Q: The target is UPF0235 protein GWK75_04365, with this sequence: MKISVHLKPNSRHREEVIANDDGSLTVYAKAPAIEGRANVVAAKLLAKYFGVAPSKVKLVRGATSKHKVFEVDNTMVASSTA

The starting minibinder is: NNGEESEDNPALAPAARLLKRTLRRVVRRELGREVVRVFVKLDDGWAYLMPRTADRPEPALMIIPFSPELAGDIPELERIIARAAREVLQ

Computed backbone of the complex, before any changes:
């Protein structure tokens, strides 16, 4: 599942993930927009948001952009047979 | 109150250096590529590796399990890193 992410770095408030109406996510990260640091925070927050292990989160595009695409292997979250 | 921090402490610096050296060695040996910069973050049993190779403008994101036991088993660490590197740097 590919997800458009709008990264807001240097947040002075709590780190959080907010769902937008268009299916994208806005991610508030305290980390600076310096390469790698905000991406790590975003990956961790997305893993928590979807309830998956961090290894299920991949950065597909936009490593140096505030508009990113992540891929989350979330198909197993529906492993519930209810 | 703002005592929350996510910075690496000195106790993690040796592990981060080990990961950087091992990643550079494995990527050069296995993929023929040069890592020109790498950021490492250790968090909750995971290592987040952001290698930037000379042949690409953007860093890749690698996430591997990492523990004190794995830090002491260099051959296994190398195999885990090689597998992850092939998936993101191929």
């Amino acid at each position: 599942m590919k997800i458009s992410v709008h990264l807001k770095p240097n947040s002075r408030h709590r780190e959080e993930v907010i769902a937008n109406d268009d299916g994208s996510l806005t991610v508030y990260a305290k980390a600076p927009a310096i390469e790698g640091r905000a991406n790590v925070v975003a990956a961790k927050l997305l893993a928590k948001y979807f309830g998956v292990a961090p290894s299920k989160v991949k950065l597909v595009r936009g490593a140096t952009s505030k508009h990113k695409v992540f891929e989350v292997d979330n198909t197993m979250v529906a492993s519930s047979t209810a | 109150n703002n005592g929350e921090e996510s910075e690496d402490n000195p106790a993690l610096a040796p592990a981060a250096r080990l990961l950087k050296r091992t990643l550079r060695r494995v990527v050069r040996r296995e993929l023929g590529r040069e890592v020109v910069r790498v950021f490492v973050k250790l968090d909750d049993g995971w290592a987040y590796l952001m290698p930037r190779t000379a042949d690409r403008p953007e860093p890749a994101l690698m996430i591997i399990p990492f523990s004190p036991e794995l830090a002491g088993d260099i051959p296994e660490l190398e195999r885990i890193i090689a597998r992850a590197a092939r998936e993101v740097l191929q």

A: All structures and binding changes here are computed predictions, not measurements.

Q: How would F39I in the binder change the interaction with the target?

A: It is predicted to weaken it sharply. F39, on the binder's first strand, rests against target E35. With isoleucine there is no reliable placement of the binder, so the new contacts are unknown. Perhaps a short, branched side chain cannot replace the broad ring. The starting sequence remains the working design.

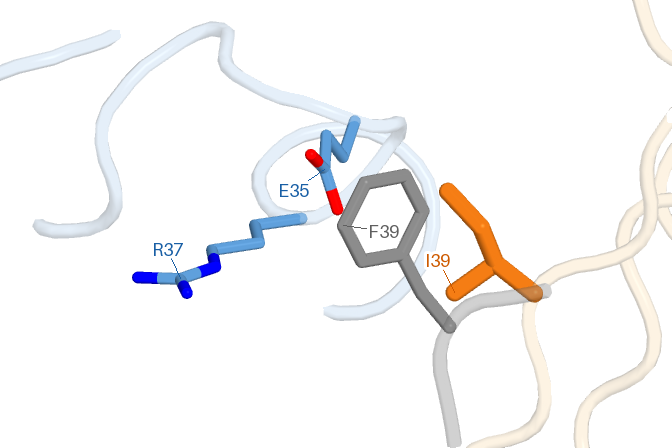
F39I beside target E35 and R37, with the old side chain gray, the new one orange and target residues blue. Here and below, any dashes link polar atoms that lie close in one sampled model; the text goes by what most predictions agree on, which may be fewer bonds.

Q: Is binding gained or reduced with E4Y+E58I?

A: Reduced, in the prediction. Binder loop residue E58 lies against target A63 and T64, hydrogen bonding to T64 and the backbone of A63. Isoleucine keeps both neighbors but loses the bonds. That is a plausible cause, though E4Y, which has no lasting target contact before or after, may contribute.

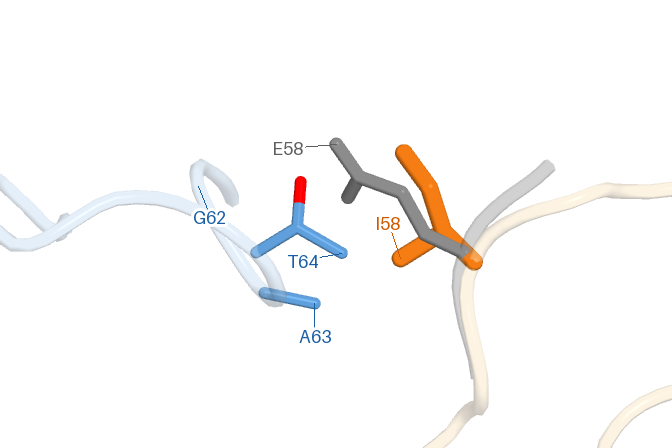
E58I with target G62, A63 and T64.

Q: What does F39R+E58W do to binding?

A: It greatly weakens predicted binding. The binder gives up both the ring that meets target E35 and the glutamate that bonds to target A63 and T64. Arginine might seem a natural partner for E35, but no dependable complex emerges, and the two replacements' effects cannot be separated.

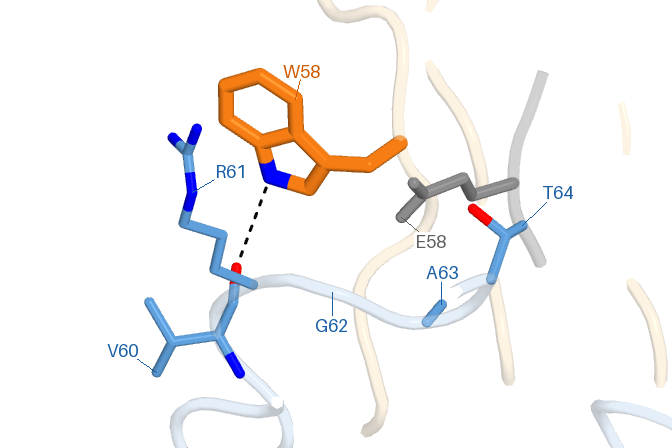
E58W beside the target stretch from V60 to T64.

Q: Does F39Y strengthen the binder's hold on the target?

A: Yes, it strengthens modelled binding. Where phenylalanine meets target E35, tyrosine lies against R37 and V40 on a target helix. Its ring can cover valine and the carbon stem of arginine, while its hydroxyl may suit the polar surroundings. F39Y joins the working design.

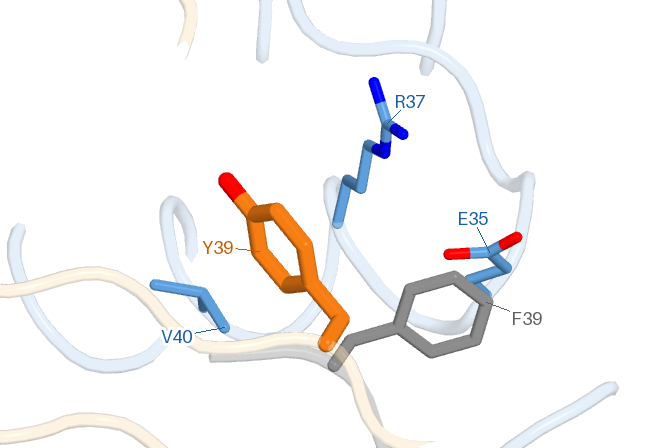
F39Y among target E35, R37 and V40.

Q: Say Y48V goes into the binder. Gain, loss, or no real change?

A: A large predicted loss. Y48, on the binder's second strand, spans target V40, K44 and P54. The valine variant has no trustworthy bound arrangement to inspect, but so small a side chain probably cannot bridge those residues.

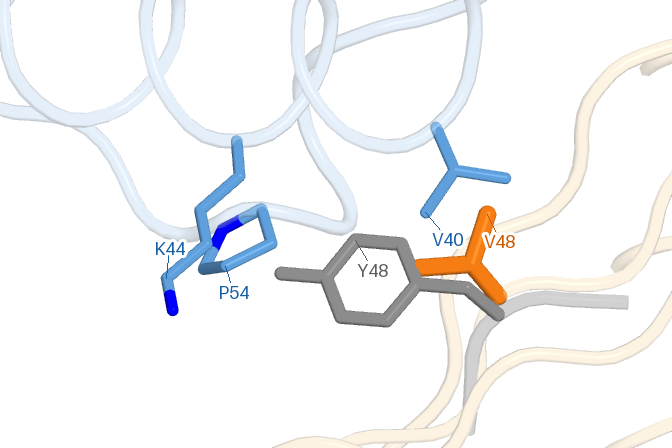
Y48V with target V40, K44 and P54.

Q: Would Y48S be a gain or a loss?

A: A heavy loss is expected. Serine keeps target V40 but no longer reaches K44 or P54. Elsewhere, binder R37, K41 and E58 lose their packing against target E35, V40 and T64, respectively, while binder L61 picks up target V40 and binder E87 meets target K58. With both a small polar and a small nonpolar residue faring badly, tyrosine's reach seems important.

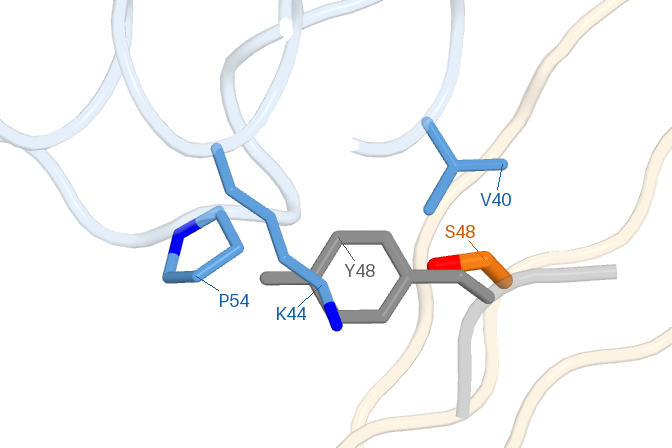
Y48S with target V40, K44 and P54.

Q: How would N1S+P51L change the interaction?

A: It would strengthen it, by the prediction. Neither position has a steady target contact, before or after. Target T64 trades packing with binder E58 for binder P59, which hardly explains the gain. Removing proline might ease the binder's second strand, but neither replacement is tested alone. Both enter the working design.

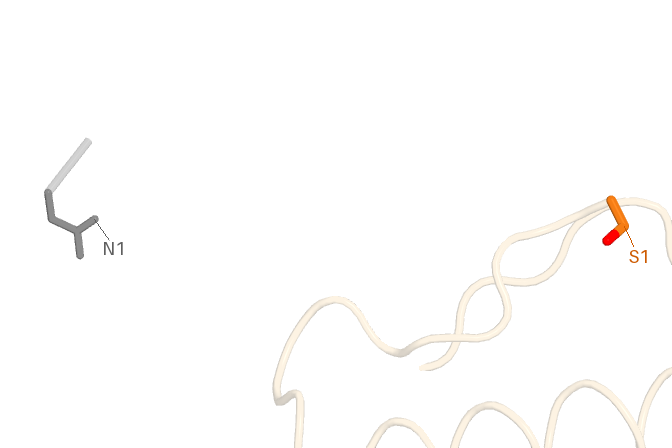
N1S, with the old binder laid onto the new pose and no target residue close enough to draw.

Q: Is binding gained or reduced with A16V+Y39S?

A: Predicted binding is reduced. Serine gives up the tyrosine's contacts with target R37 and V40 and only grazes E35. A new salt bridge from binder E5 to target R37 apparently does not compensate. The missing ring is the likelier cause, although A16V, off the interface in the binder's first helix, could matter too.

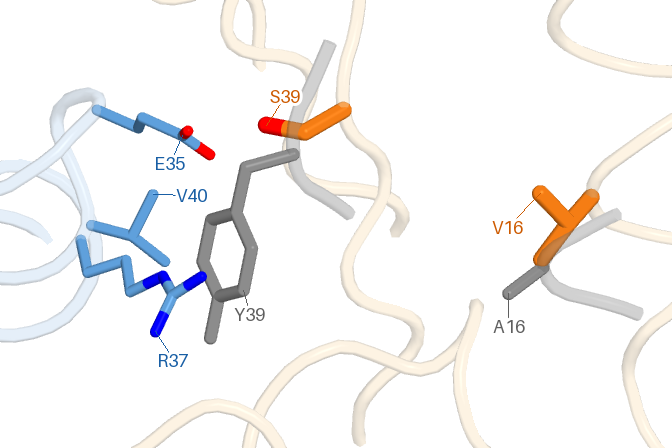
Y39S and A16V, with target E35, R37 and V40.

Q: What does D8E+K41Y+L49F do to binding?

A: It strengthens computed binding. Binder Y41 keeps the lysine's contact with target V40 and adds a hydrogen bond to target K44. It also removes a positive charge near that target lysine, which may help. Binder positions 8 and 49 make no steady target contact either way, but the credit belongs to the set, and all three pass into the working design.

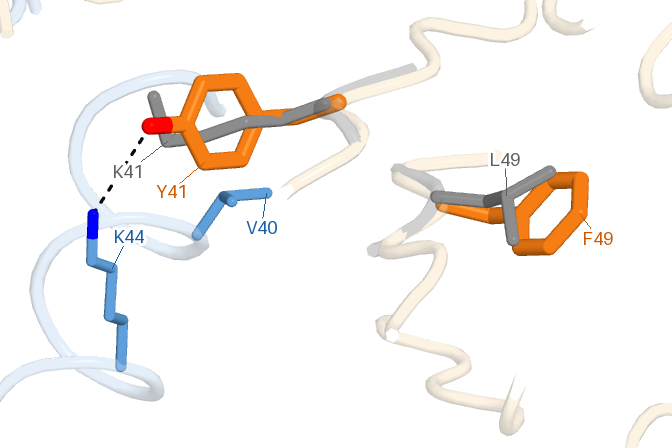
K41Y and L49F, with target V40 and K44.

Q: Does G3E+L23A+Y39F strengthen binding?

A: No, modelled binding gets weaker. Phenylalanine retains the contacts with target R37 and V40. Binder E3 settles against target A31, which glycine only brushes, but brings its negative charge near target E15. Binder E58 also gains contact with target A63. Repulsion, the lost hydroxyl or the smaller side chain at binder position 23, off the interface, could each be responsible.

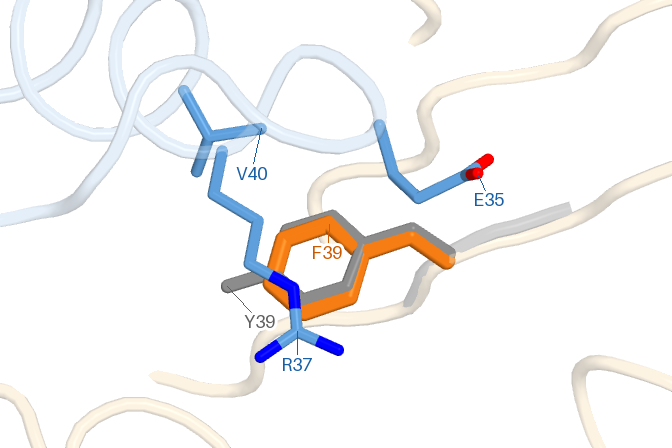
Y39F with target E35, R37 and V40.

Q: Suppose the binder carries L61V. Gain, loss, or no real change?

A: Loss, and the predicted drop is large. On the binder's third strand, valine still touches target L59 as leucine does, while binder D43 loses its packing against target K44. The contacts do not explain so steep a fall, though leucine's extra length may help seat the sheet.

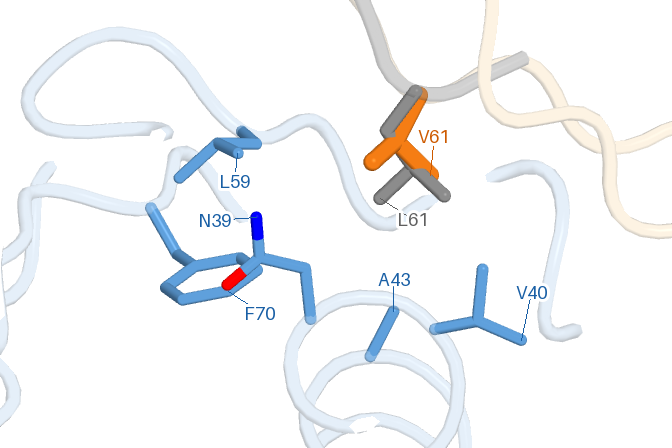
L61V among target N39, V40, A43, L59 and F70.

Q: Would E4D+Y41R+I63A be a gain or a loss?

A: A predicted loss. Binder R41 still meets target V40, but puts a like charge beside target K44 in place of a hydrogen bond. Alanine at binder position 63 keeps target P54 and loses S55, and binder D4 drops a faint contact with target R37. Binder L61 also shifts from target L59 to N39, V40 and A43, and binder P59 leaves target T64. No single cause can be picked out.

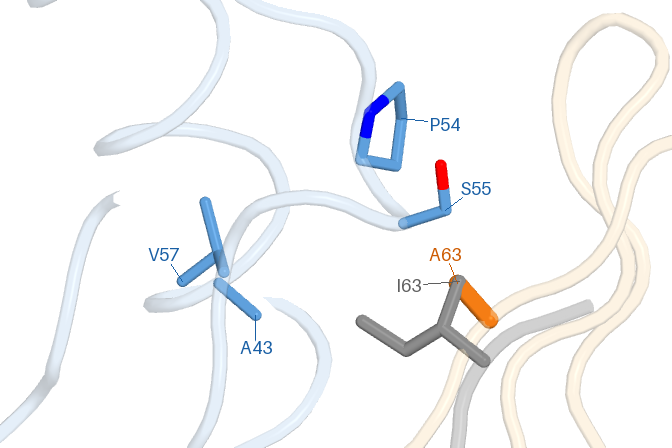
I63A with target A43, P54, S55 and V57.

Q: How would D43A+I63T change the interaction?

A: It is expected to weaken it. Binder D43 forms a salt bridge with target K44, whereas alanine makes no lasting contact. Threonine keeps the isoleucine's contacts with target P54 and S55, but offers less nonpolar surface. The lost charge pair is a reasonable explanation, though both replacements may cost something.

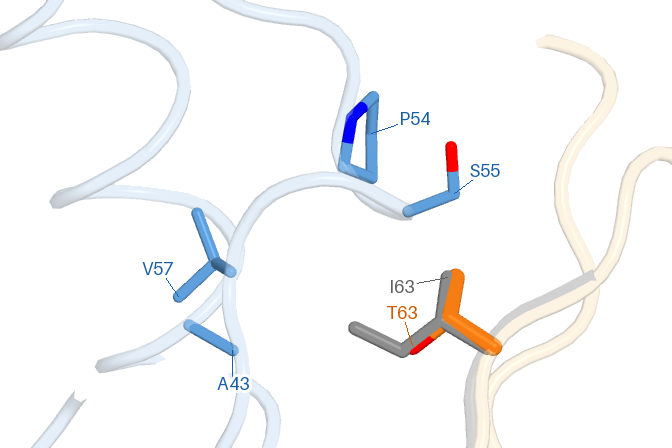
I63T with target A43, P54, S55 and V57.

Q: Is binding gained or reduced with Y39H+E58Q?

A: Reduced, as computed. Histidine sits against target E35 instead of R37 and V40. Binder Y41 takes up contact with target R37 and loses its hydrogen bond to target K44. Binder position 58 only skims target A63 and T64 with either residue, so suspicion falls mainly on the histidine.

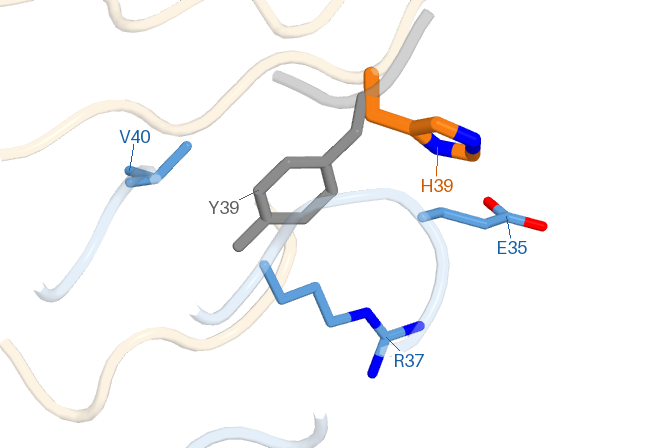
Y39H with target E35, R37 and V40.

Q: What does M50Y+E58S do to binding?

A: It weakens predicted binding severely. M50, on the binder's second strand, lies against target G36 and N39. Tyrosine keeps both, adds target E35, and hydrogen bonds to target N39 and the backbone of A63. Serine at binder position 58 loses a light touch on target A63 and T64. The contacts look richer, so they do not explain the result. A rigid ring may fit less well than flexible methionine, but the serine could share the blame.

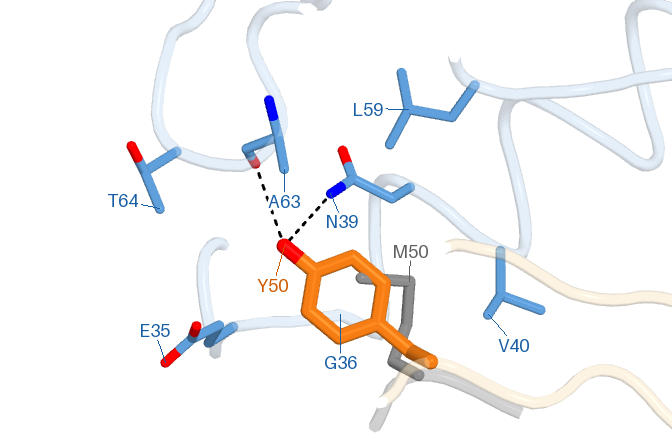
M50Y among target E35, G36, N39, V40, L59, A63 and T64.

Q: Does E5Q+W46F+Y48E strengthen binding?

A: No, modelled binding gets much weaker. In the working design, binder W46 covers target A53, P54 and S55, binder Y48 spans target V40, K44 and P54, and binder E5 just reaches target R37. The variant's placement is too uncertain for new contacts to be read. Glutamate could in principle pair with target K44, but the outcome fits the earlier losses on removing the ring at binder position 48. The other two replacements may add to the damage.

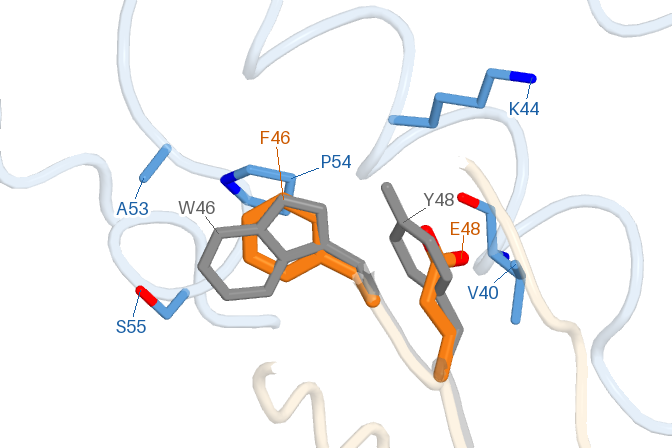
Y48E and W46F, with the variant laid onto the earlier design's pose beside target V40, K44, A53, P54 and S55.

Q: Say Y39Q goes into the binder. Gain, loss, or no real change?

A: Loss, in the prediction. Glutamine leaves target R37 and V40 and just brushes E35 and G36. As in the histidine variant, binder Y41 gains target R37 and gives up its bond to target K44. Since this replacement comes alone, it suggests that binder Y39 both covers the target helix and helps position the neighboring tyrosine.

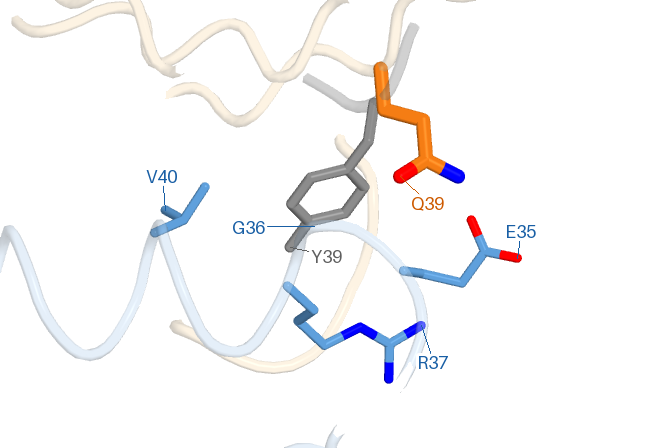
Y39Q with target E35, G36, R37 and V40.

Q: Would G3A+Y39F+E87K be a gain or a loss?

A: A computed loss. E87, in the binder's third helix, forms a salt bridge with target K58, and lysine keeps no steady contact there. Phenylalanine again holds target R37 and V40. Binder A3 presses closer to target R37, and binder S1 gains a backbone hydrogen bond to target E15. The broken charge pair is a likely cost, though both variants containing Y39F fare worse, so the hydroxyl may count too.

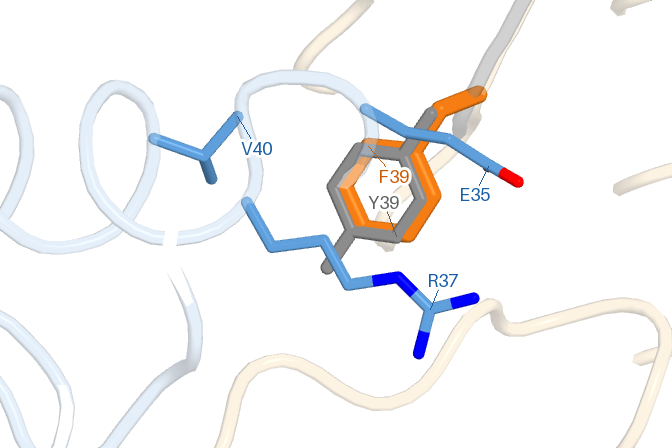
Y39F beside target E35, R37 and V40.

Q: How would N2M+I63V change the interaction?

A: It is predicted to weaken it. Valine keeps the isoleucine's contacts with target P54 and S55, while binder position 2 exchanges glancing contacts with target K30, A31 and P32 for one with E15. Binder Y41 loses its hydrogen bond to target K44, which may account for some of the decline, though it is unclear which replacement causes that.

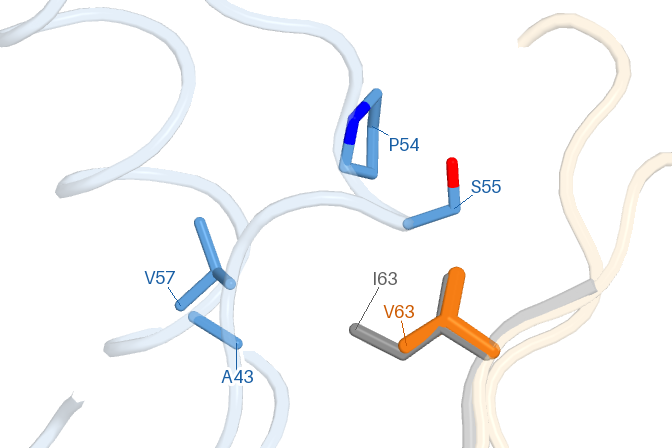
I63V with target A43, P54, S55 and V57.

Q: Which design comes out best overall?

A: The one carrying N1S+D8E+F39Y+K41Y+L49F+P51L. Its predicted binding is far better than that of the starting design, and its interface is modelled with confidence. Its sequence is: SNGEESEENPALAPAARLLKRTLRRVVRRELGREVVRVYVYLDDGWAYFMLRTADRPEPALMIIPFSPELAGDIPELERIIARAAREVLQ

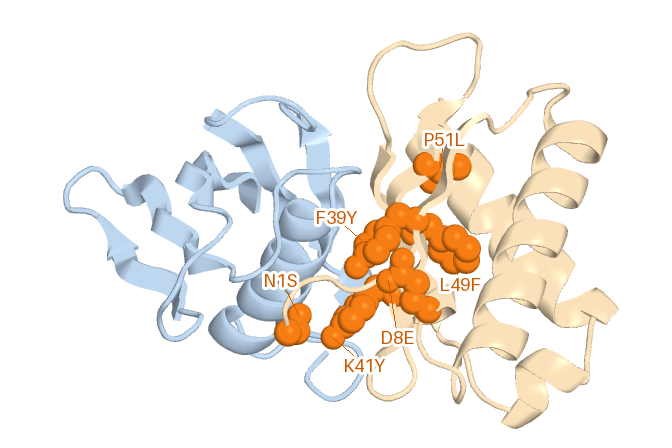
The whole final complex, with the target pale blue, the binder pale orange and the side chains that differ from the start as orange spheres.

Q: What does this target want from a binder?

A: The predictions favor a sheet that lays aromatic side chains across the target helix bearing R37, V40 and K44. Binder tyrosines 39, 41 and 48 all meet target V40, with Y39 also covering target R37, Y41 bonding to target K44, and Y48 reaching target K44 and P54. Single replacements support the tyrosines at 39 and 48 most directly.

Around them, the favored design has nonpolar side chains of matching size: binder L61 on target L59, binder W46 and I63 on target P54 and S55, binder M50 on target G36 and N39, and binder P59 on target A63 and T64. Of these, only L61 is tested alone. Acidic residues at binder positions 43 and 87 pair with target K44 and K58.

The predictions argue against removing the rings at binder positions 39 and 48 or shortening L61. Less certainly, because the replacements come in groups, they disfavor a smaller residue at binder position 63, a bulky ring at 50, the loss of either salt bridge, and positive charge facing the target's lysines.